# A nanobody against a thioredoxin-like domain

The target is a thioredoxin-like fold domain-containing protein from unclassified Deltaproteobacteria, and the sequence shown may be one domain of it. Proteins with this fold often carry a pair of nearby cysteines that take part in redox chemistry, and here C13 and C16 form such a pair.

Target sequence: MSIEIIILTAPGCTTCGQAKATVQKVVEQGRQEFPGLSYRTVDVAESPEIGTQYGVLSTPAIIINDTLAFRGVPKEKALIKKLESLCM

The site lies around that motif. It takes in the loop A10 to T14, the start of the following helix at T15, the loop V44 to E46, a helical stretch with P48, E49, G51 and T52, and the loop V56 to P60, with R71 and G72 at the edge. Much of this surface is small or nonpolar, with E46 and E49 supplying negative charge.

The binder is a nanobody, a single antibody domain that binds mainly through three loops, CDR1, CDR2 and CDR3. Its residues are numbered sequentially along the chain shown.

Starting binder sequence: EVQLVESGGGLVQPGGSLRLSCAASGVTSSFIVTGWFRQAPGKGREFVATHIDIYGRGRTNYADSVKGRFTISRDNAGNSVYLQMNSLRAEDTAVYYCLFMSRRYDGSGMIYMYWGQGTQVTVSS

Computed backbone of the complex, before any changes:
Amino acid sequence: MSIEIIILTAPGCTTCGQAKATVQKVVEQGRQEFPGLSYRTVDVAESPEIGTQYGVLSTPAIIINDTLAFRGVPKEKALIKKLESLCM
Amino acid sequence: EVQLVESGGGLVQPGGSLRLSCAASGVTSSFIVTGWFRQAPGKGREFVATHIDIYGRGRTNYADSVKGRFTISRDNAGNSVYLQMNSLRAEDTAVYYCLFMSRRYDGSGMIYMYWGQGTQVTVSS
């Protein structure tokens, strides 16, 4: 089972960099523990249909395996706990 | 607090024109993104046009299916956005929604998305 994290960003979003940094850190440190862990960034101004698909009304937002997991910058511990729940 | 109201939809013959308007109220900061999306029956919401304006550096994007026929614009105050639709075709029939994105005056550093209720455009021969 693979885990894909999508980071939703927007122009002028001053906290989106922090969200990316947090996700990148967790993904890099947890890749061996969480099988198939990957992430990508989507700018909702360029692809706003993804926002409507997941009911996202603000950025940053974190989608994990097609489910909105976090609104705003995720806390590192909360992100790790969410990933652990997906792997049991 | 922020409310968007679309207007200007209606019934028009193929080849005709309509101008959609979207007026925002409850706004506390300038919009960074304004745009138009549409949804035909049984389909997902589709990109039509966006205007992105960051510190006076604006750019406009159009879906290929509407390039040369549709024009997005804003008023000088920035609280209304328009879509001029020319050379309308049956496939342009949809509910049209406006999108605004802005910061809130709350120090969050987040960007918020606001959608209107939609206005029906019907192109019928």

In the starting model, the binder's CDR1 and CDR2 lie near the target's P11 and A45, while CDR3 runs along both the motif loop and the V56 to T59 loop. Every structure and binding effect described here is a computational inference, not an observation. Each trial is compared with the parent sequence, meaning the best design so far.

## Trial 1: T50I

The swap is T50I, in the binder's CDR2. It gives a better predicted binder, so I50 joins the parent sequence. T50 makes only slight contact with the target's A45, whereas I50 sits firmly against it. Elsewhere, the binder's V33 loses its contact with A45, and M113 loses V44. The likely reason for the gain is that isoleucine is more nonpolar than threonine, which suits an alanine neighbor.

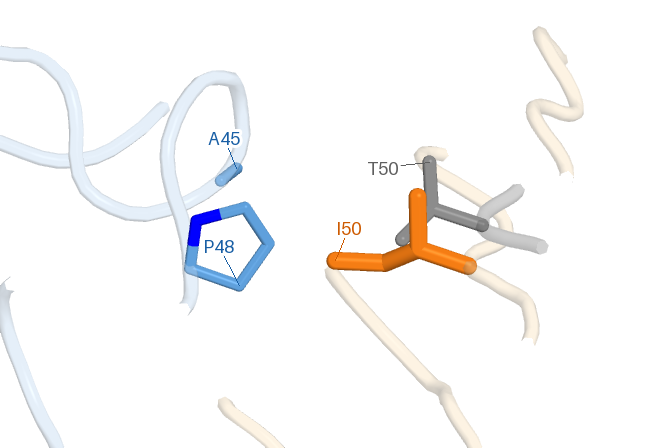
T50I beside the target's A45 and P48, with the old side chain in gray, the new one in orange and the target's residues in blue. Each close-up shows one of several predicted models, with close polar atoms joined by dashes; the text goes by what most predictions agree on, which may be fewer bonds.

## Trial 2: I32E and Y112R

This trial pairs I32E in CDR1 with Y112R in CDR3. The result is a far poorer predicted binder, and the parent sequence stays as it was. I32 rests on the target's P11, but E32 hardly reaches it. Y112 sits against the target's S58, while R112 has only weak contact with L57 and S58. The binder's V33 picks up A45, which evidently doesn't compensate. Both swaps put a charge where an uncharged side chain had been, a plausible cause, though the pair can't be separated.

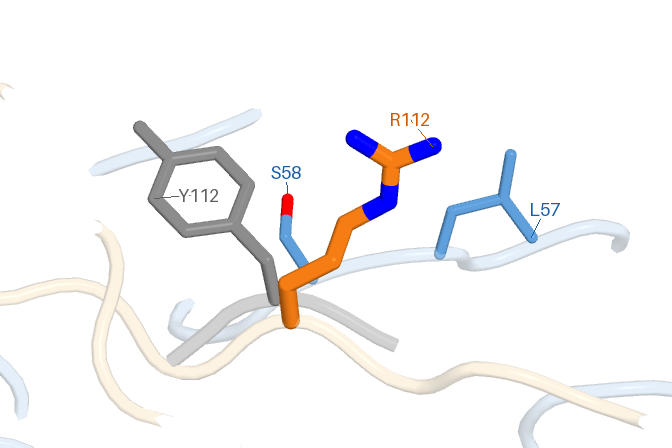
Y112R near the target's L57 and S58.

## Trial 3: M101F, S108N and I111P

Three CDR3 swaps come together: M101F, S108N and I111P. They are predicted to destabilize the complex strongly, so none is kept. In the parent sequence, M101 touches the target's V44 and S108 lightly meets T15. I111 lies against A10, G12 and C13, and its backbone hydrogen-bonds with that of T59. The model of the variant is too uncertain to say which of these contacts survive, so the contacts can't explain the result or single out a swap.

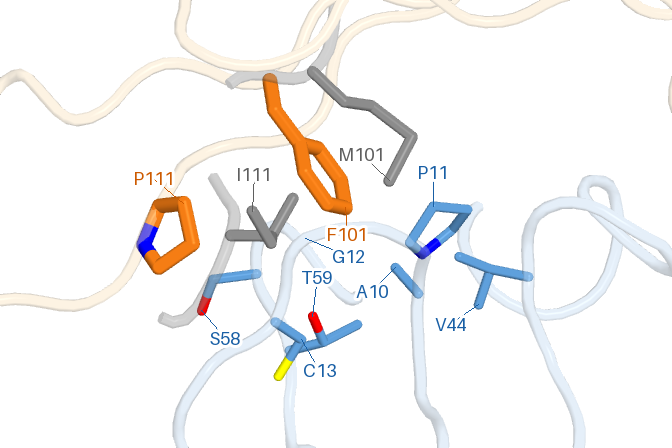
I111P and M101F, with target residues including G12, C13, V44 and T59.

## Trial 4: I111P

Here I111P is made alone in CDR3. It is a far poorer predicted binder, and I111 remains in the parent sequence. The swap is therefore enough to cause a large predicted loss without M101F or S108N, whose own effects stay unknown. Again the model gives no reliable placement for P111. Proline is more rigid than isoleucine and has less backbone hydrogen-bonding capacity, so it may fit poorly where I111 pairs with the target's T59, but that is an inference from chemistry and not from a visible change.

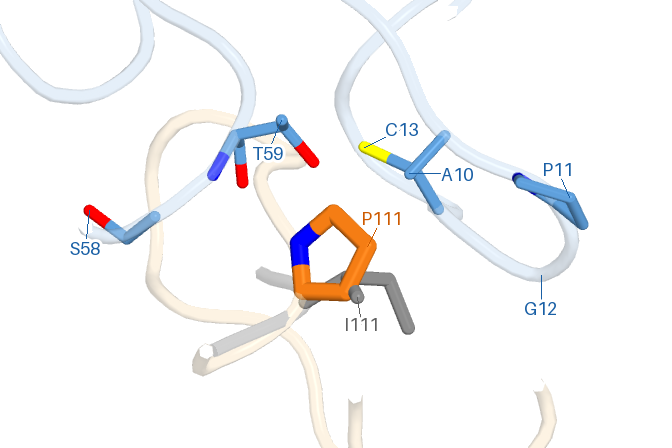
I111P laid onto the earlier design's pose, near the target's A10, G12, C13 and T59.

## Trial 5: I52M, G107R and M113H

The swaps are I52M in CDR2, with G107R and M113H in CDR3. Together they make a far poorer predicted binder, and all three are dropped. M52 keeps the target's A45 but loses P11, which I52 also touches. Position 107 has no steady target contact before or after. H113 keeps both the packing and the backbone hydrogen bond that M113 has with L57, and its side chain adds a hydrogen bond to the backbone of V56. The lost P11 contact may contribute, but the trio doesn't show which swap matters most.

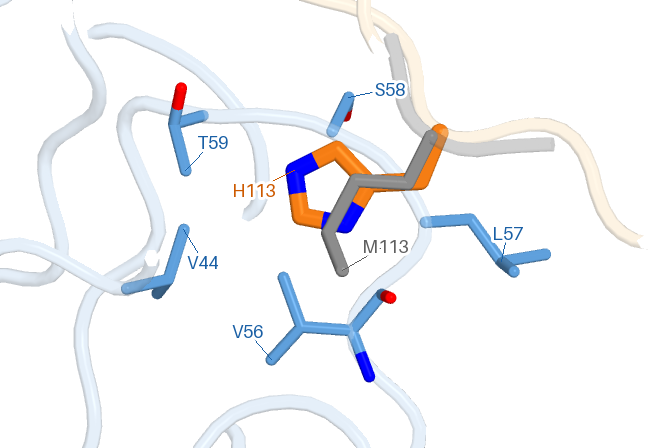
M113H among the target's V44, V56, L57, S58 and T59.

## Trial 6: G109K and I111V

Two CDR3 swaps, G109K and I111V, are tried together. The complex is predicted to be strongly destabilized, and the parent sequence is unchanged. G109 forms backbone-to-backbone hydrogen bonds with the target's T14 and T15, and its backbone also bonds to the side chains of both. K109 keeps only a backbone bond to T15, plus side-chain packing there. V111 keeps A10, C13 and the backbone pairing with T59 but loses G12, while the binder's M110 gains S58. Glycine has no side chain, so lysine's added bulk may disturb this close backbone contact.

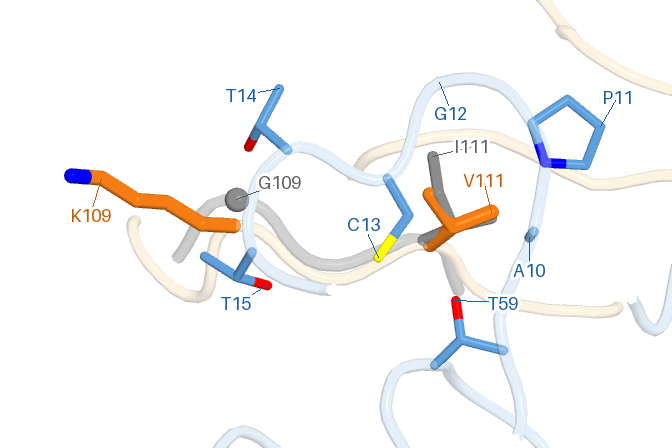
I111V and G109K, with target residues including G12, C13, T14, T15 and T59.

## Trial 7: I111F

I111F is a single swap in CDR3. It turns out to be a far poorer predicted binder, so I111 stays. F111 itself keeps everything I111 has: the target's A10, G12 and C13, and the backbone hydrogen bonding with T59. The visible loss is next door, where the binder's G109 no longer pairs backbone to backbone with T14 and T15. A phenylalanine is larger than an isoleucine, and the extra size may shift the loop enough to break that pairing.

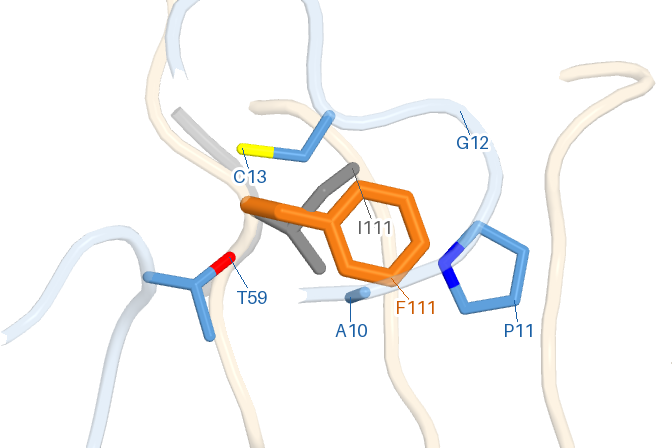
I111F against the target's A10, P11, G12, C13 and T59.

## Trial 8: I52L

This is I52L, alone in CDR2. It gives a poorer predicted binder, though the drop is not among the large ones, and I52 is retained. I52 touches both the target's P11 and A45, whereas L52 holds P11 and loses A45. The two side chains are equally large and similarly nonpolar, so the difference probably comes from where the branch sits.

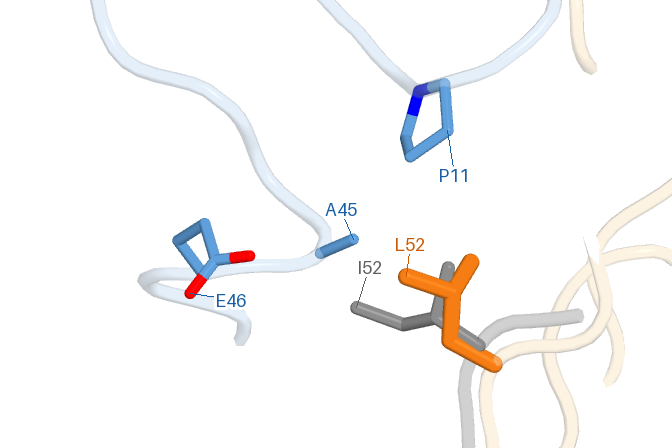
I52L near the target's P11, A45 and E46.

## Trial 9: Y105G and M113Y

Two CDR3 swaps, Y105G and M113Y, are made together. They yield a better predicted binder, and both enter the parent sequence. Position 105 has no steady contact with the target in either version. M113 packs against the target's L57. Y113 does too, adds V44 and V56, and keeps the backbone hydrogen bond with L57. The binder's F37 also gains T52, and I50 gains P48. Tyrosine's broad aromatic ring may suit this nonpolar patch, but Y105G could still contribute indirectly.

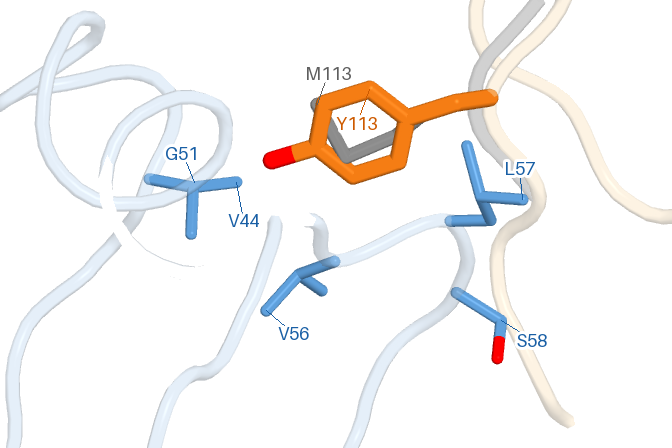
M113Y among the target's V44, G51, V56, L57 and S58.

## Trial 10: F31P, I32V and Y55D

The swaps are F31P and I32V in CDR1, with Y55D in CDR2. The trio is predicted to stabilize the complex, and P31, V32 and D55 are carried forward. Oddly, the only direct change at the interface looks like a loss: I32 rests on the target's P11, while the smaller V32 only grazes it. Positions 31 and 55 have no steady target contact before or after. The contacts don't explain the gain, and no swap can be given the credit.

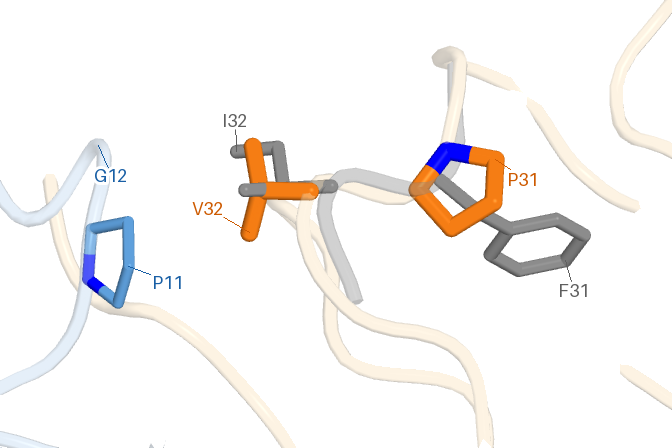
I32V and F31P near the target's P11 and G12.

## Trial 11: V33Y, R103L and Y113Q

V33Y in CDR1 is combined with R103L and Y113Q in CDR3. The outcome is a far poorer predicted binder, and the parent sequence stands. Y33 leaves the target's P11 for A45. R103 has a side-chain hydrogen bond to the backbone of G12, which L103 lacks. Y113 packs on V56 and L57 and pairs with L57 through its backbone, whereas Q113 has only faint contact with V56. The binder's F37 gains E49. Glutamine is polar and lacks an aromatic ring, which may help explain the loss at 113, but three changes overlap here.

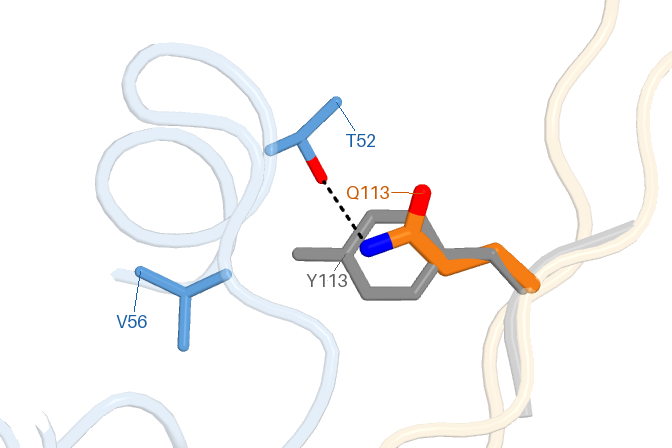
Y113Q near the target's T52 and V56, with the old binder laid onto the new pose.

## Trial 12: R59I

The single swap R59I is in CDR2. It is a poorer predicted binder, so R59 remains. In the parent sequence, R59 forms a salt bridge with the target's E46, and I59 has no steady contact at all. The simplest reading is that an uncharged side chain can't replace arginine's attraction to a negatively charged glutamate.

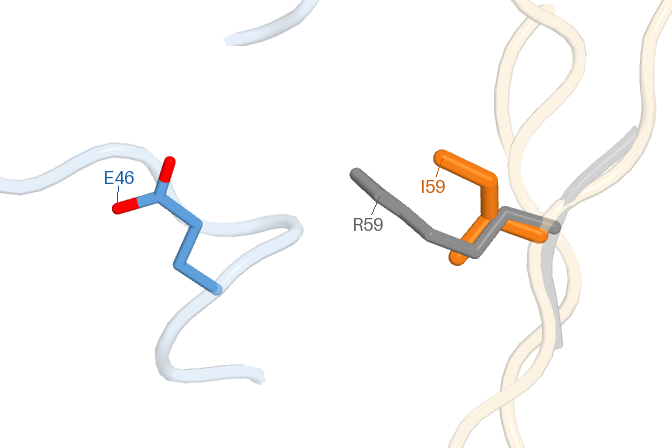
R59I beside the target's E46.

## Trial 13: V32P, I50L and R103P

This trial joins V32P in CDR1, I50L in CDR2 and R103P in CDR3. It produces a better predicted binder, and all three swaps are kept. P32 sits against the target's P11 and G12, where V32 has only a weak touch on P11. L50 keeps P48 and adds A45. P103 gives up the side-chain hydrogen bond that R103 makes to the backbone of G12, but the binder's N61 gains one to the backbone of A45. The added nonpolar contact at 32 and 50 may outweigh the loss at 103, though the swaps aren't tested apart.

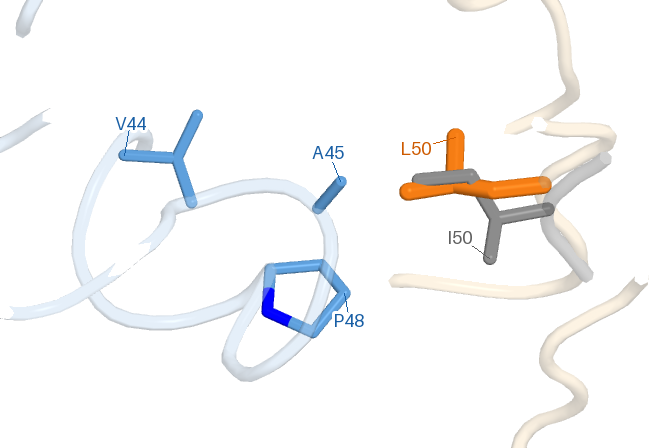
I50L near the target's V44, A45 and P48.

## Trial 14: R59M, Y112W and Y113G

R59M in CDR2 is tried with Y112W and Y113G in CDR3. The complex is predicted to be strongly destabilized, and nothing is carried forward. R59 now has only a light contact with the target's E46, and M59 has none. W112 still meets S58, as Y112 does. G113 keeps the backbone hydrogen bond with L57 but loses the packing on V56 and L57. The binder's M110 gains R71. Glycine's missing side chain is a plausible contributor, but the trio can't isolate it.

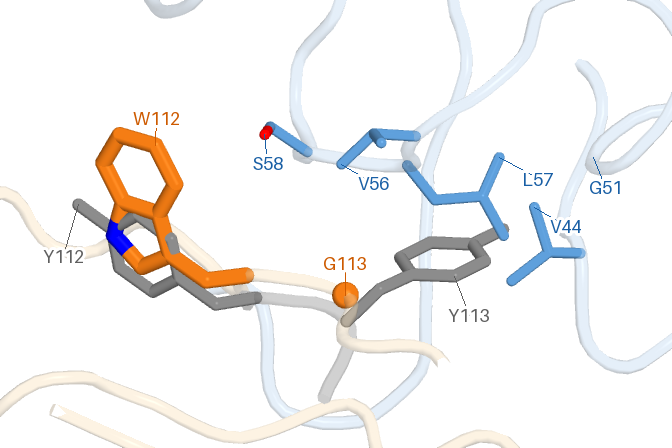
Y113G and Y112W among the target's V44, G51, V56, L57 and S58.

## Trial 15: Y113F

Y113F is made alone in CDR3. The predicted binding is essentially unchanged, and the parent sequence keeps Y113. F113 retains the target's V56 and L57, along with the backbone hydrogen bond to L57, and also reaches V44, S58 and T59. The wider contact brings no clear predicted benefit. Because the two residues differ only by a hydroxyl group, that group seems to matter little here, while the aromatic ring is common to both.

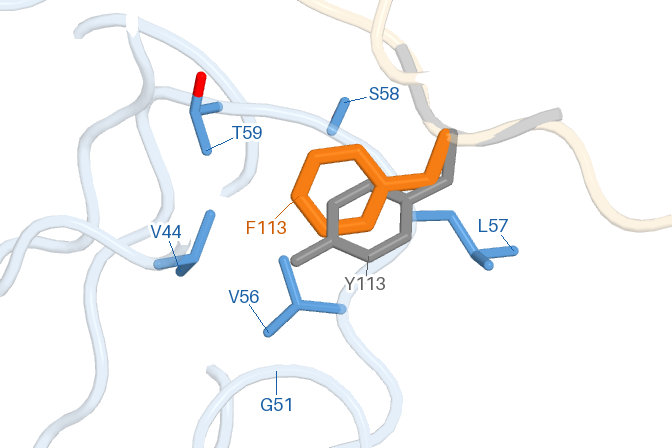
Y113F among the target's V44, G51, V56, L57, S58 and T59.

## Trial 16: V33T and I54Y

The swaps are V33T in CDR1 and I54Y in CDR2. Together they leave predicted binding about where it was, and neither is adopted. V33 packs on the target's P11, while T33 has only light contact with P11 and A45. Y54 keeps the P11 contact of I54 and adds G12. Elsewhere in the binder, N61 hydrogen-bonds through its side chain to the backbone of E46, F37 loses P48, and Y113 trades V56 for V44. Gains and losses may simply offset one another.

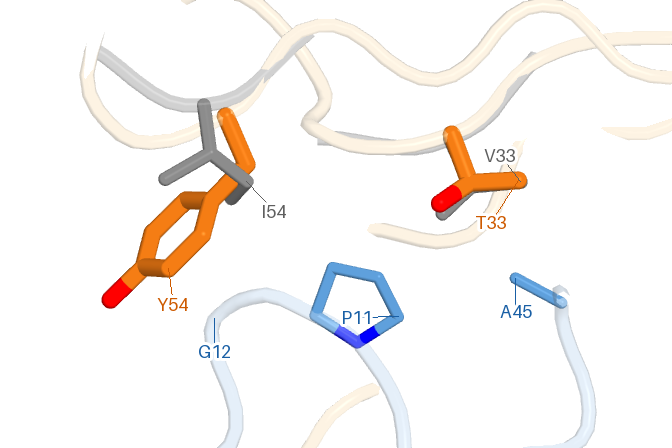
I54Y and V33T near the target's P11, G12 and A45.

## Trial 17: M101T, G109A and Y113I

Three CDR3 swaps are combined: M101T, G109A and Y113I. They give a far poorer predicted binder, and the parent sequence is unchanged. T101 loses the target's V44, which M101 touches. A109 keeps a backbone hydrogen bond to T15 and packs there, but loses the other bonds G109 makes with T14 and T15. I113 holds L57, by packing and through its backbone, but drops V56. The binder's F37 swaps T52 for E49, and F47 loses E49. Even alanine's small side chain may be unwelcome at 109, though the other swaps could share the blame.

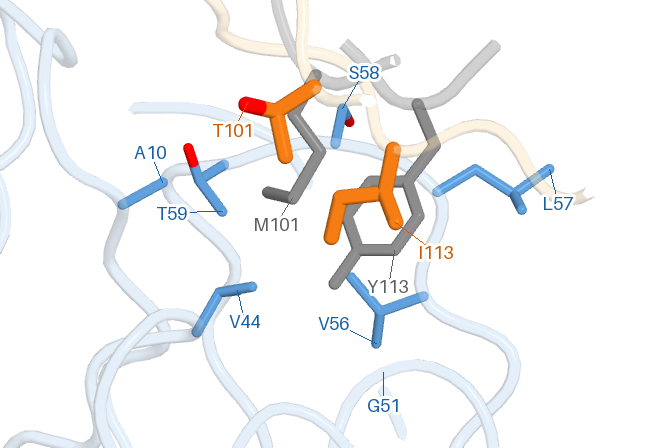
Y113I and M101T, with target residues including V44, V56, L57 and T59.

## Trial 18: V33L, G109E and Y112V

V33L in CDR1 is joined by G109E and Y112V in CDR3. This is a far poorer predicted binder, and all three are set aside. L33 keeps the target's P11 and adds A45. E109 retains only a backbone hydrogen bond and packing at T15. V112 barely meets L57 and S58, where Y112 sits firmly on S58. The binder's M110 moves from T59 and G72 to S58, which Y113 also gains. Glutamate and lysine carry opposite charges yet show the same losses at 109, so the presence of a side chain seems a likelier problem than its charge.

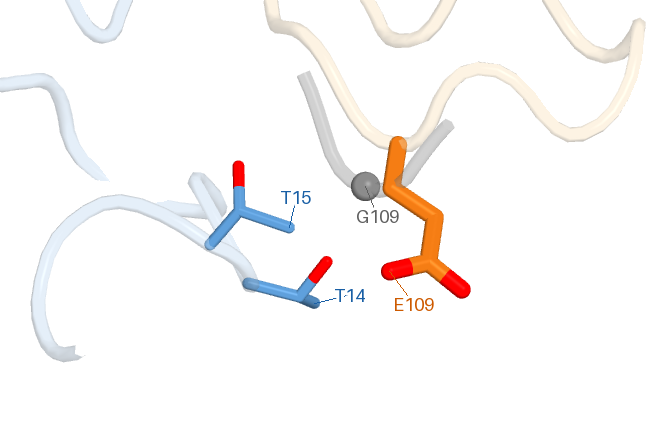
G109E beside the target's T14 and T15.

## Trial 19: T34S, L50T and Y113M

The swaps are T34S in CDR1, L50T in CDR2 and Y113M in CDR3. The trio is predicted to destabilize the complex strongly, so the parent sequence stays. Position 34 has no steady target contact either way. L50 packs on the target's A45 and P48, but T50 only brushes them. M113 keeps V56, L57 and the backbone hydrogen bond, and adds V44. The binder's N61 trades its bond to the backbone of A45 for one to the side chain of E46, and M101 gains A45. The weaker contact of the more polar threonine may contribute, but the swaps remain entangled.

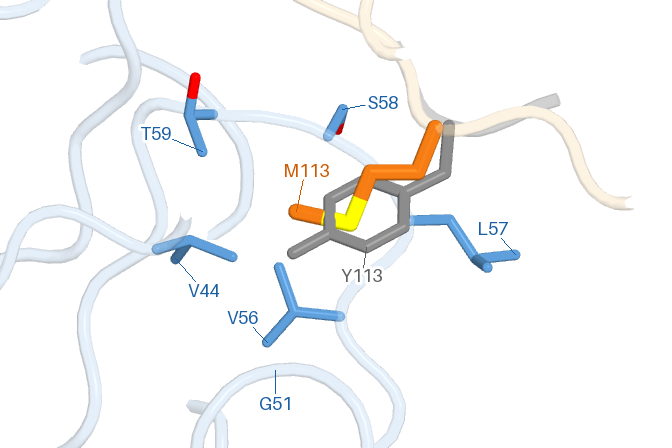
Y113M among the target's V44, G51, V56, L57, S58 and T59.

## The final design

The best design overall is the one formed in trial 13, predicted to bind far better than the starting binder. It carries F31P, I32P, T50L, Y55D, R103P, Y105G and M113Y.

Final binder sequence: EVQLVESGGGLVQPGGSLRLSCAASGVTSSPPVTGWFRQAPGKGREFVALHIDIDGRGRTNYADSVKGRFTISRDNAGNSVYLQMNSLRAEDTAVYYCLFMSPRGDGSGMIYYYWGQGTQVTVSS

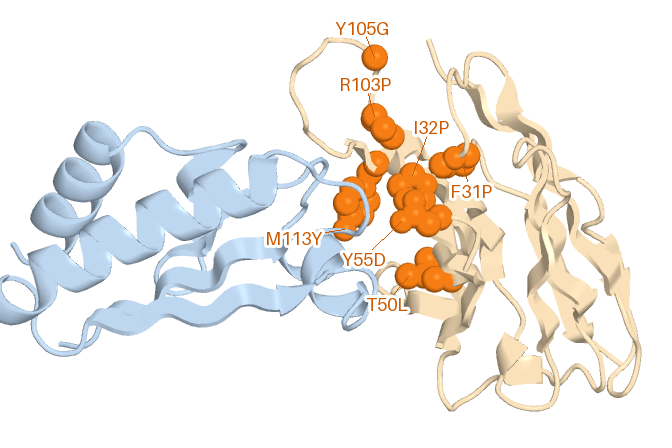
The whole final complex, with the target in pale blue, the binder in pale orange and the side chains that differ from the start as orange spheres.

## What this target wants from a binder

The predictions favor a CDR3 that lies close to the target's backbone. Glycine at 109 is the consistent choice beside T14 and T15: lysine, alanine and glutamate all appear in far poorer designs, though always with other swaps. Isoleucine at 111 has firmer support, since proline and phenylalanine each fail alone in the predictions.

At 113, next to V56 and L57, an aromatic side chain is favored, with tyrosine and phenylalanine nearly equal. Histidine, glutamine, glycine, isoleucine and methionine there all occur in poorer combinations. Tyrosine at 112 also looks worth keeping near S58, but its replacements were never tested alone.

Around P11, A45 and P48, the predictions favor nonpolar side chains. Position 50 suits isoleucine or leucine better than threonine, and position 52 favors isoleucine over leucine. Proline at 32 fits the final design, while glutamate there belongs to a far poorer pair. Arginine at 59 is worth keeping for E46, as losing it alone weakens predicted binding.

The things to avoid are a side chain at 109, proline or phenylalanine at 111, and the loss of the aromatic ring at 113. Some questions stay open: the gains from F31P, Y55D, Y105G and R103P were never separated from their companions, and the framework contacts of F37, F47 and W115 were never tested by a swap.